A binder at this site on the molybdopterin synthase catalytic subunit from Luteolibacter faced a mixed chemical problem. Aromatic and aliphatic side chains lay among charges of both signs and exposed backbone groups, so covering the nonpolar surface risked stripping water from polar atoms that would then need new partners.

The target sequence was: MHIEIHFTFESIQRPAANFPNREIGTELEFQGIVRELENGRALQGLQYEAYEPMARQVLAKHFAELAQIHPCESVIFIHRLGWVPVGEASLYIRVLSAHRGEALSFLAESVNRLKLDVPIWKQVKEP

The starting binder, a nanobody, was: QVQLVESGGGLVQAGGSLRLACIASGRTFSDYNYAWFRQAPGKEREFVAAIYRSLGKTYYGESVKGRFTISRDNAKNTVYLQMNRLKPEDTAVYFCAAPRFSGRRPSDPDAYDFWGQGTQVTVSS

All structures, and all verdicts on whether binding rose, fell or held, were computed rather than measured. Residues are numbered sequentially along each chain, not by an antibody convention. Each trial mutated the best binder so far, the incumbent, and was compared with it.

Trial 1 combined p.Arg53Gln and p.Ser102Glu and gave a predicted loss. In the binder, Arg53 of CDR2 had formed a salt bridge with target Asp117, and Ser102 of CDR3 a main-chain hydrogen bond with target Lys115. The variant could not be placed reliably, but removing a cation and adding an anion near Asp117 may both have been costly.

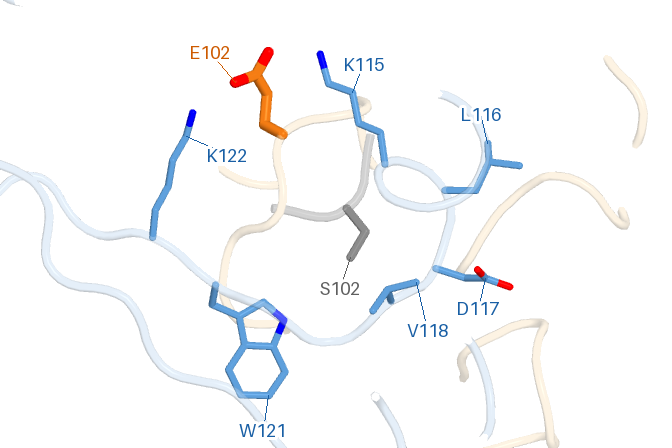
The p.Ser102Glu variant is overlaid on the earlier pose, with the old side chain gray, the new one orange and target residues, including Lys115 and Asp117, blue. Throughout, dashed lines are the polar contacts of just the one model drawn; the text counts only contacts that most of the models share.

In trial 2, p.Ser102Ala was predicted to be tolerated, ranking about level. The bond to target Lys115 survived, as it required only backbone atoms, and alanine added packing against target Asp117. The hydroxyl seemed dispensable, but the incumbent stayed.

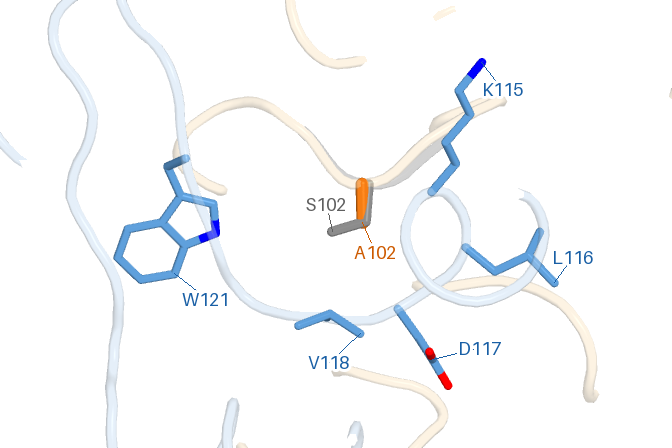
The p.Ser102Ala mutation is shown beside target Lys115, Asp117 and Trp121.

Trial 3 introduced p.Gly103Asn in CDR3 and came out ahead in the prediction. Asparagine kept glycine's main-chain hydrogen bond with target Lys122, so its contacts did not explain the gain. It may have restricted the loop's flexibility. Asn103 was carried forward.

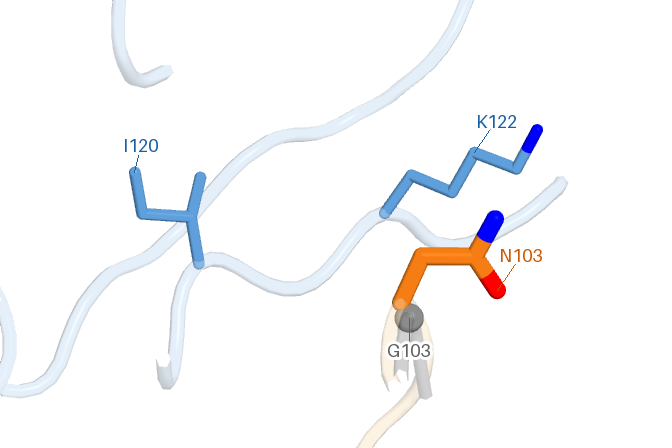
The p.Gly103Asn mutation is shown with target Ile120 and Lys122.

With p.Phe101Arg and p.Ser107Thr, trial 4 ranked lower. The binder's Phe101 had rested against target Lys115, and arginine brought a like charge close to that lysine, suggesting repulsion. Binder position 107 had no persistent target contact before or after, while binder Tyr59 gained one with target Tyr51.

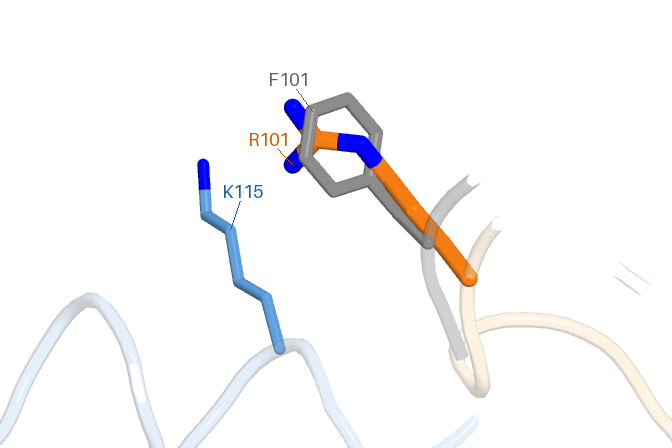
The p.Phe101Arg mutation is shown next to target Lys115.

Trial 5, comprising p.Tyr52Phe, p.Phe101Arg and p.Ser102Ala, was inferior by the score. Tyr52 of CDR2 had lain against target Met54, Asp117 and Pro119 and hydrogen-bonded to Trp121. No dependable arrangement emerged, leaving the missing tyrosine hydroxyl and the cation near target Lys115 as possible causes.

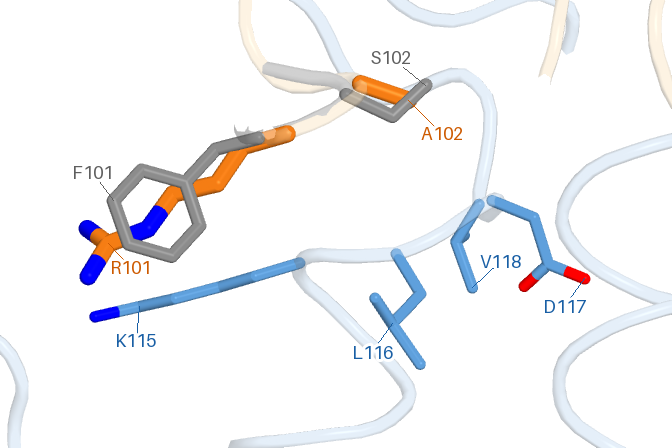
The p.Ser102Ala and p.Phe101Arg mutations appear with target Lys115 through Val118.

Trial 6 applied p.Ser102Ala alone to the Asn103 incumbent, and the ranking was essentially unchanged. Alanine preserved both the backbone bond to target Lys115 and the packing that serine now made with Leu116, although binder Lys57 lost contact with target Tyr51. The mutation was not retained.

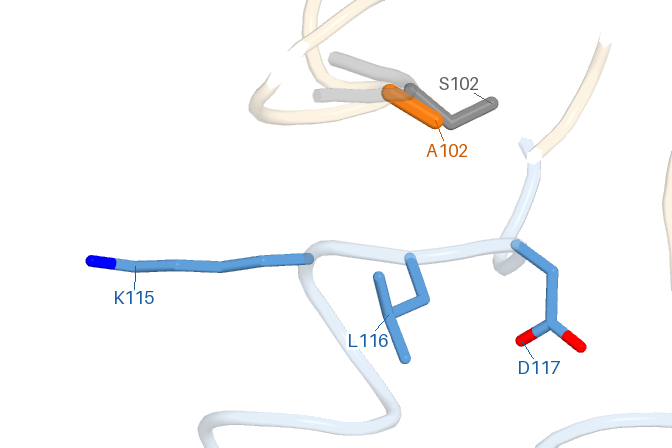
The p.Ser102Ala mutation appears with target Lys115, Leu116 and Asp117.

In trial 7, p.Tyr52Phe and p.Phe101Glu came out behind in the prediction. Phe52 touched target Met54 and Trp121 but lacked tyrosine's hydrogen bond and its contacts with Asp117 and Pro119. Glu101 only grazed target Lys115, so an opposite charge apparently did not replace the ring's packing. Either mutation could have caused the loss.

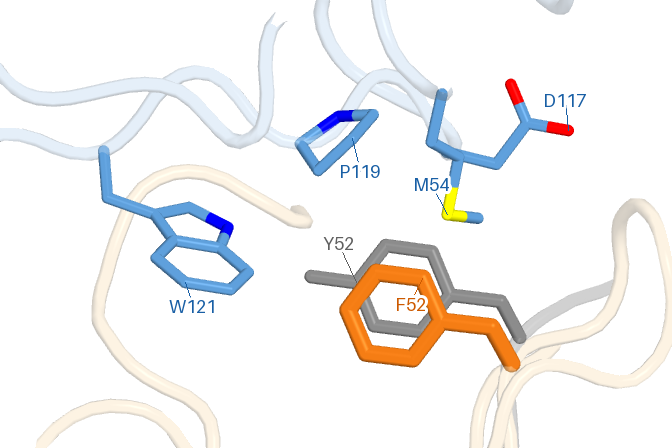
The p.Tyr52Phe mutation is shown among target Met54, Asp117, Pro119 and Trp121.

Trial 8 joined p.Tyr52Arg, p.Arg53Tyr and p.Pro106Ala, for a large predicted loss. These removed the ring lying on target Met54, the cation paired with Asp117 and the CDR3 proline resting on Trp121. The modelled complex was too uncertain to show what replaced those contacts.

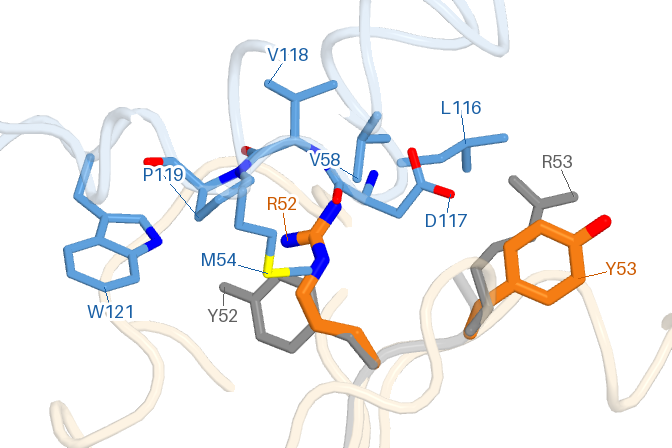
The p.Tyr52Arg and p.Arg53Tyr mutations are overlaid on the earlier pose near target Met54, Asp117 and Trp121.

Together, p.Arg53Lys, p.Ser54Gly and p.Leu55Glu were predicted to be severely damaging in trial 9. Binder Ser54 had touched target Val58 and hydrogen-bonded to Asp117, while binder Leu55 had covered target Gln57 and Val58. No trustworthy placement was found. Lysine conserved the charge at position 53, but glycine removed a side chain, and glutamate probably suited the nonpolar valine poorly.

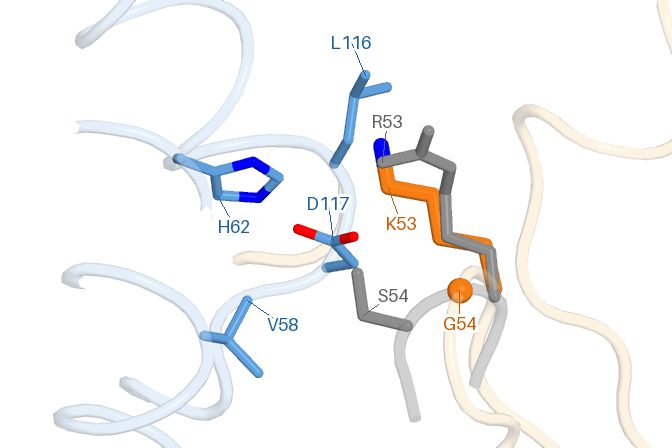
The p.Arg53Lys and p.Ser54Gly mutations are overlaid on the earlier pose near target Val58, His62 and Asp117.

Trial 10 paired p.Asn33Val with p.Arg105Tyr and ranked far lower. Asn33 of CDR1 had hydrogen-bonded to the backbone of target Leu116, and Arg105 of CDR3 had formed a salt bridge with target Glu49 while lying against Trp121. The new geometry was uncertain, but valine offered no side-chain hydrogen bond and tyrosine no positive charge.

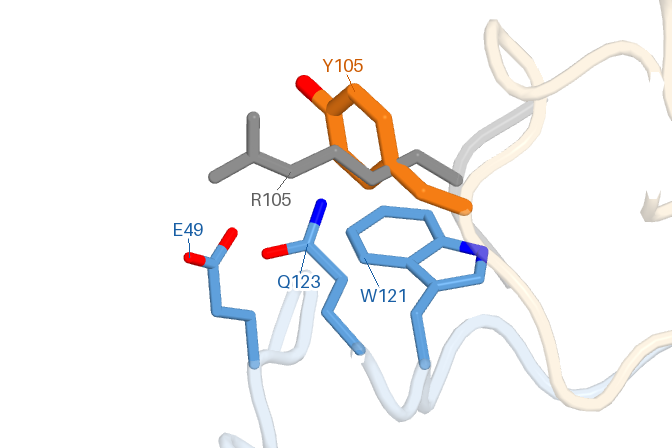
The p.Arg105Tyr mutation is shown with target Glu49, Trp121 and Gln123.

In trial 11, p.Leu55Ala and p.Ser102Tyr were markedly inferior by the score. No convincing binding mode emerged. Alanine may have been too short to maintain leucine's contacts with target Gln57 and Val58, and tyrosine too bulky where the binder's backbone approached target Lys115 and Leu116.

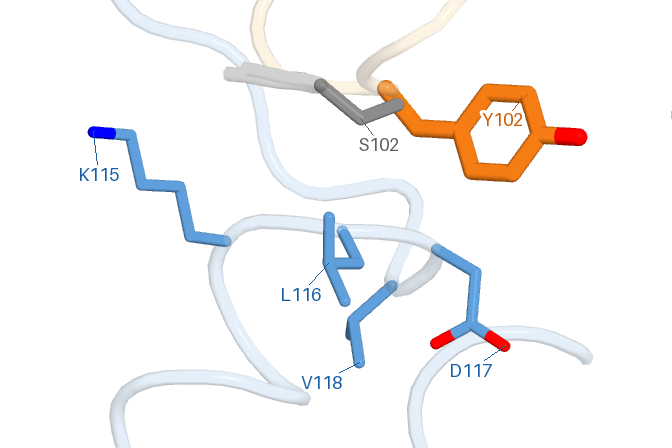
The p.Ser102Tyr mutation appears beside target Lys115 through Val118.

Trial 12 combined p.Ser54Ile and p.Ser102Ala and gave a predicted gain. Ile54 gave up serine's hydrogen bond to target Asp117 but still lay against that residue and Val58. Ala102 kept its backbone bond and shifted its packing from target Leu116 to Asp117. Elsewhere, binder Lys57 gained a hydrogen bond to target Tyr51 and binder Phe101 reached target Leu116, while binder Tyr52 and Arg53 stopped packing against Asp117.

Because p.Ser102Ala alone had been neutral on this incumbent, isoleucine was the likelier contributor, perhaps as a better nonpolar partner for Val58. Both mutations were carried forward.

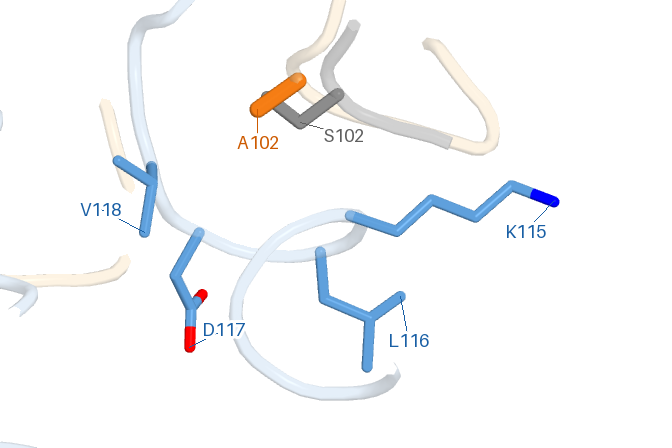
The p.Ser102Ala mutation is shown with target Lys115, Leu116, Asp117 and Val118.

Made alone in trial 13, p.Phe101Arg fell far behind in the prediction. Phenylalanine had fitted against target Lys115 and Leu116, whereas arginine scarcely reached either. The loss was now traceable to this position, and probably reflected the exchange of nonpolar packing for a charge that was costly to desolvate.

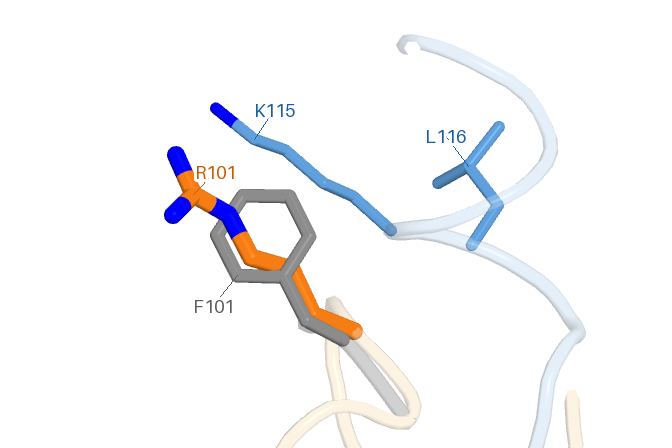
The p.Phe101Arg mutation appears with target Lys115 and Leu116.

Trial 14 introduced p.Lys57Phe, p.Arg105Asp and p.Pro106Trp and ranked lower. Phe57 kept contact with target Met54 but exchanged Tyr51 for Gln57. Asp105 still touched target Trp121, yet faced Glu49 with a like charge in place of a salt bridge. Trp106 met target Tyr51, Met54 and Pro119 instead of Trp121.

Binder Tyr52 also traded target Pro119 and Trp121 for Val58 and the Asp117 backbone, and binder Leu55 lost Val58. Repulsion from Glu49 was a plausible cause, though it could not be separated from this rearrangement.

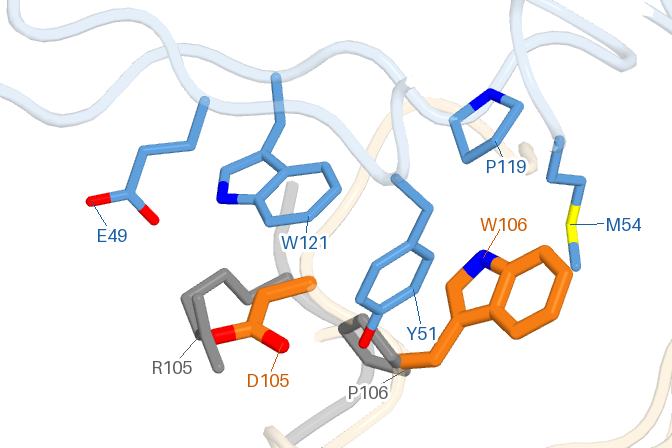
The p.Arg105Asp and p.Pro106Trp mutations are shown with target Glu49, Tyr51, Met54, Pro119 and Trp121.

In trial 15, p.Arg53Val, p.Ile54His and p.Pro106Thr produced a large predicted loss. The variant had no well-defined position on the target. Valine could not sustain the salt bridge to target Asp117, and the more polar histidine and threonine may have weakened packing against target Val58 and Trp121, respectively.

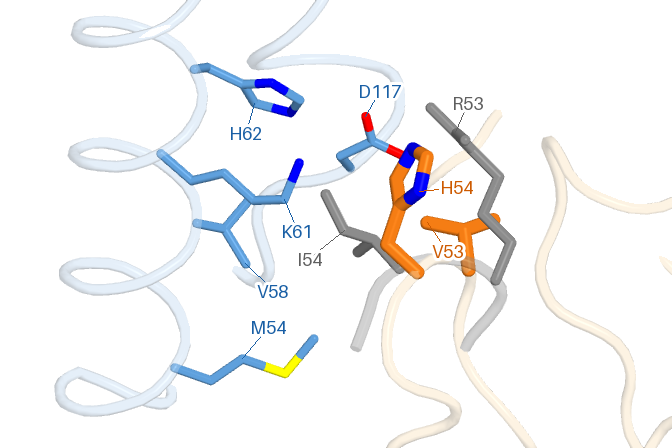
The p.Ile54His and p.Arg53Val mutations are overlaid on the earlier pose near target Val58, Lys61 and Asp117.

Trial 16 introduced p.Tyr52Phe, p.Lys57Phe and p.Pro99Leu and ranked far higher. Phe52 lay against target Tyr51 and Met54, giving up Pro119 and the hydrogen bond to Trp121. Phe57 lost lysine's hydrogen bond to target Tyr51 but spread across Tyr51, Pro53, Met54 and Gln57. Leu99 of CDR3, like the proline before it, made no lasting target contact.

Binder Leu55 also reached target Lys61, and target Tyr51 gained a hydrogen bond with the backbone of binder Thr58 and packing from binder Tyr59. In CDR3, Ala102 and Asn103 lost their main-chain bonds to target Lys115 and Lys122, and Arg105 kept its salt bridge to target Glu49 but no longer packed against it. A broader nonpolar contact plausibly outweighed these losses. Each phenylalanine had earlier appeared in a lower-ranked combination, so credit belonged to the set, and all three mutations were carried forward.

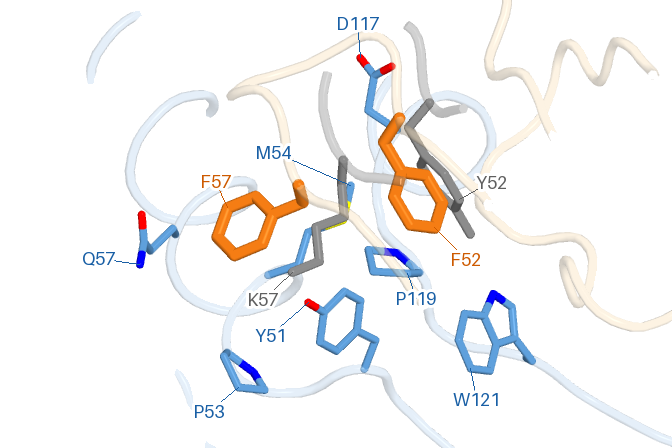
The p.Lys57Phe and p.Tyr52Phe mutations are shown with target Tyr51, Pro53, Met54, Gln57 and Trp121.

In trial 17, p.Ala102Gly and p.Arg104Asn were predicted to be strongly damaging. The incumbent's Ala102 now bonded through its backbone to target Leu116 and Trp121 and touched Asp117; glycine kept only the Leu116 bond. Asn104 preserved arginine's backbone bond to Trp121 and binder Asn103 gained one, while binder Ile54 lost contact with target Lys61. Removing the methyl group may have loosened the loop, although a contribution from position 104 could not be excluded.

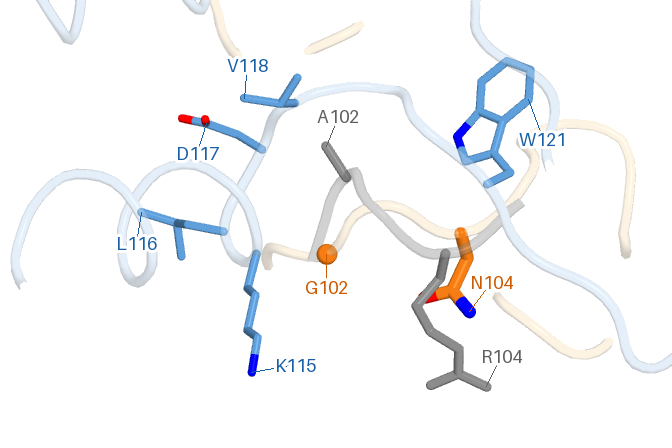
The p.Ala102Gly and p.Arg104Asn mutations appear with target Leu116, Asp117 and Trp121.

The best design was that of trial 16, carrying p.Tyr52Phe, p.Ser54Ile, p.Lys57Phe, p.Pro99Leu, p.Ser102Ala and p.Gly103Asn. It ranked far above the starting nanobody, and its interface was predicted with confidence.

Its sequence was: QVQLVESGGGLVQAGGSLRLACIASGRTFSDYNYAWFRQAPGKEREFVAAIFRILGFTYYGESVKGRFTISRDNAKNTVYLQMNRLKPEDTAVYFCAALRFANRRPSDPDAYDFWGQGTQVTVSS

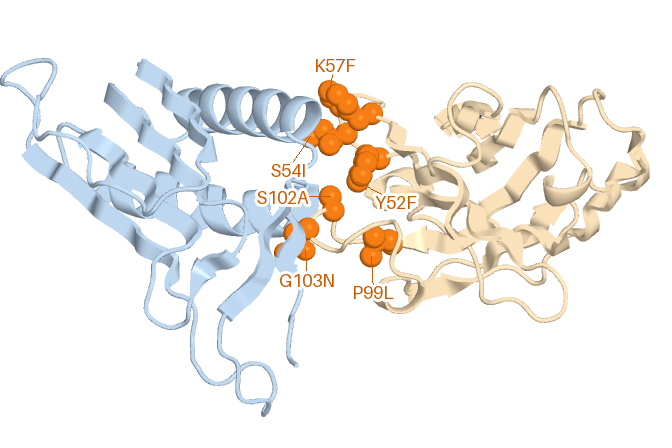
The whole final complex is shown with the target pale blue, the binder pale orange and the side chains that differ from the start as orange spheres.

Overall, the predictions favored a largely nonpolar CDR2, with rings at binder positions 52, 57 and 59 around target Tyr51 and Met54, and aliphatic side chains at 54 and 55 against target Val58 and Lys61. They favored designs that kept binder Arg53 and Arg105 opposite target Asp117 and Glu49, although neither arginine was mutated alone. In CDR3, the preferred design had phenylalanine at 101 against target Leu116, a small alanine at 102 where the backbones met, asparagine at 103, and the backbone of 104 and a proline at 106 against target Trp121.

The clearest thing to avoid was arginine at binder position 101. On the weaker evidence of combined mutations, the predictions also disfavored acidic residues at 55, 101, 102 or 105, tyrosine or glycine at 102, a shortened side chain at 55, replacement of Pro106 and removal of either salt bridge.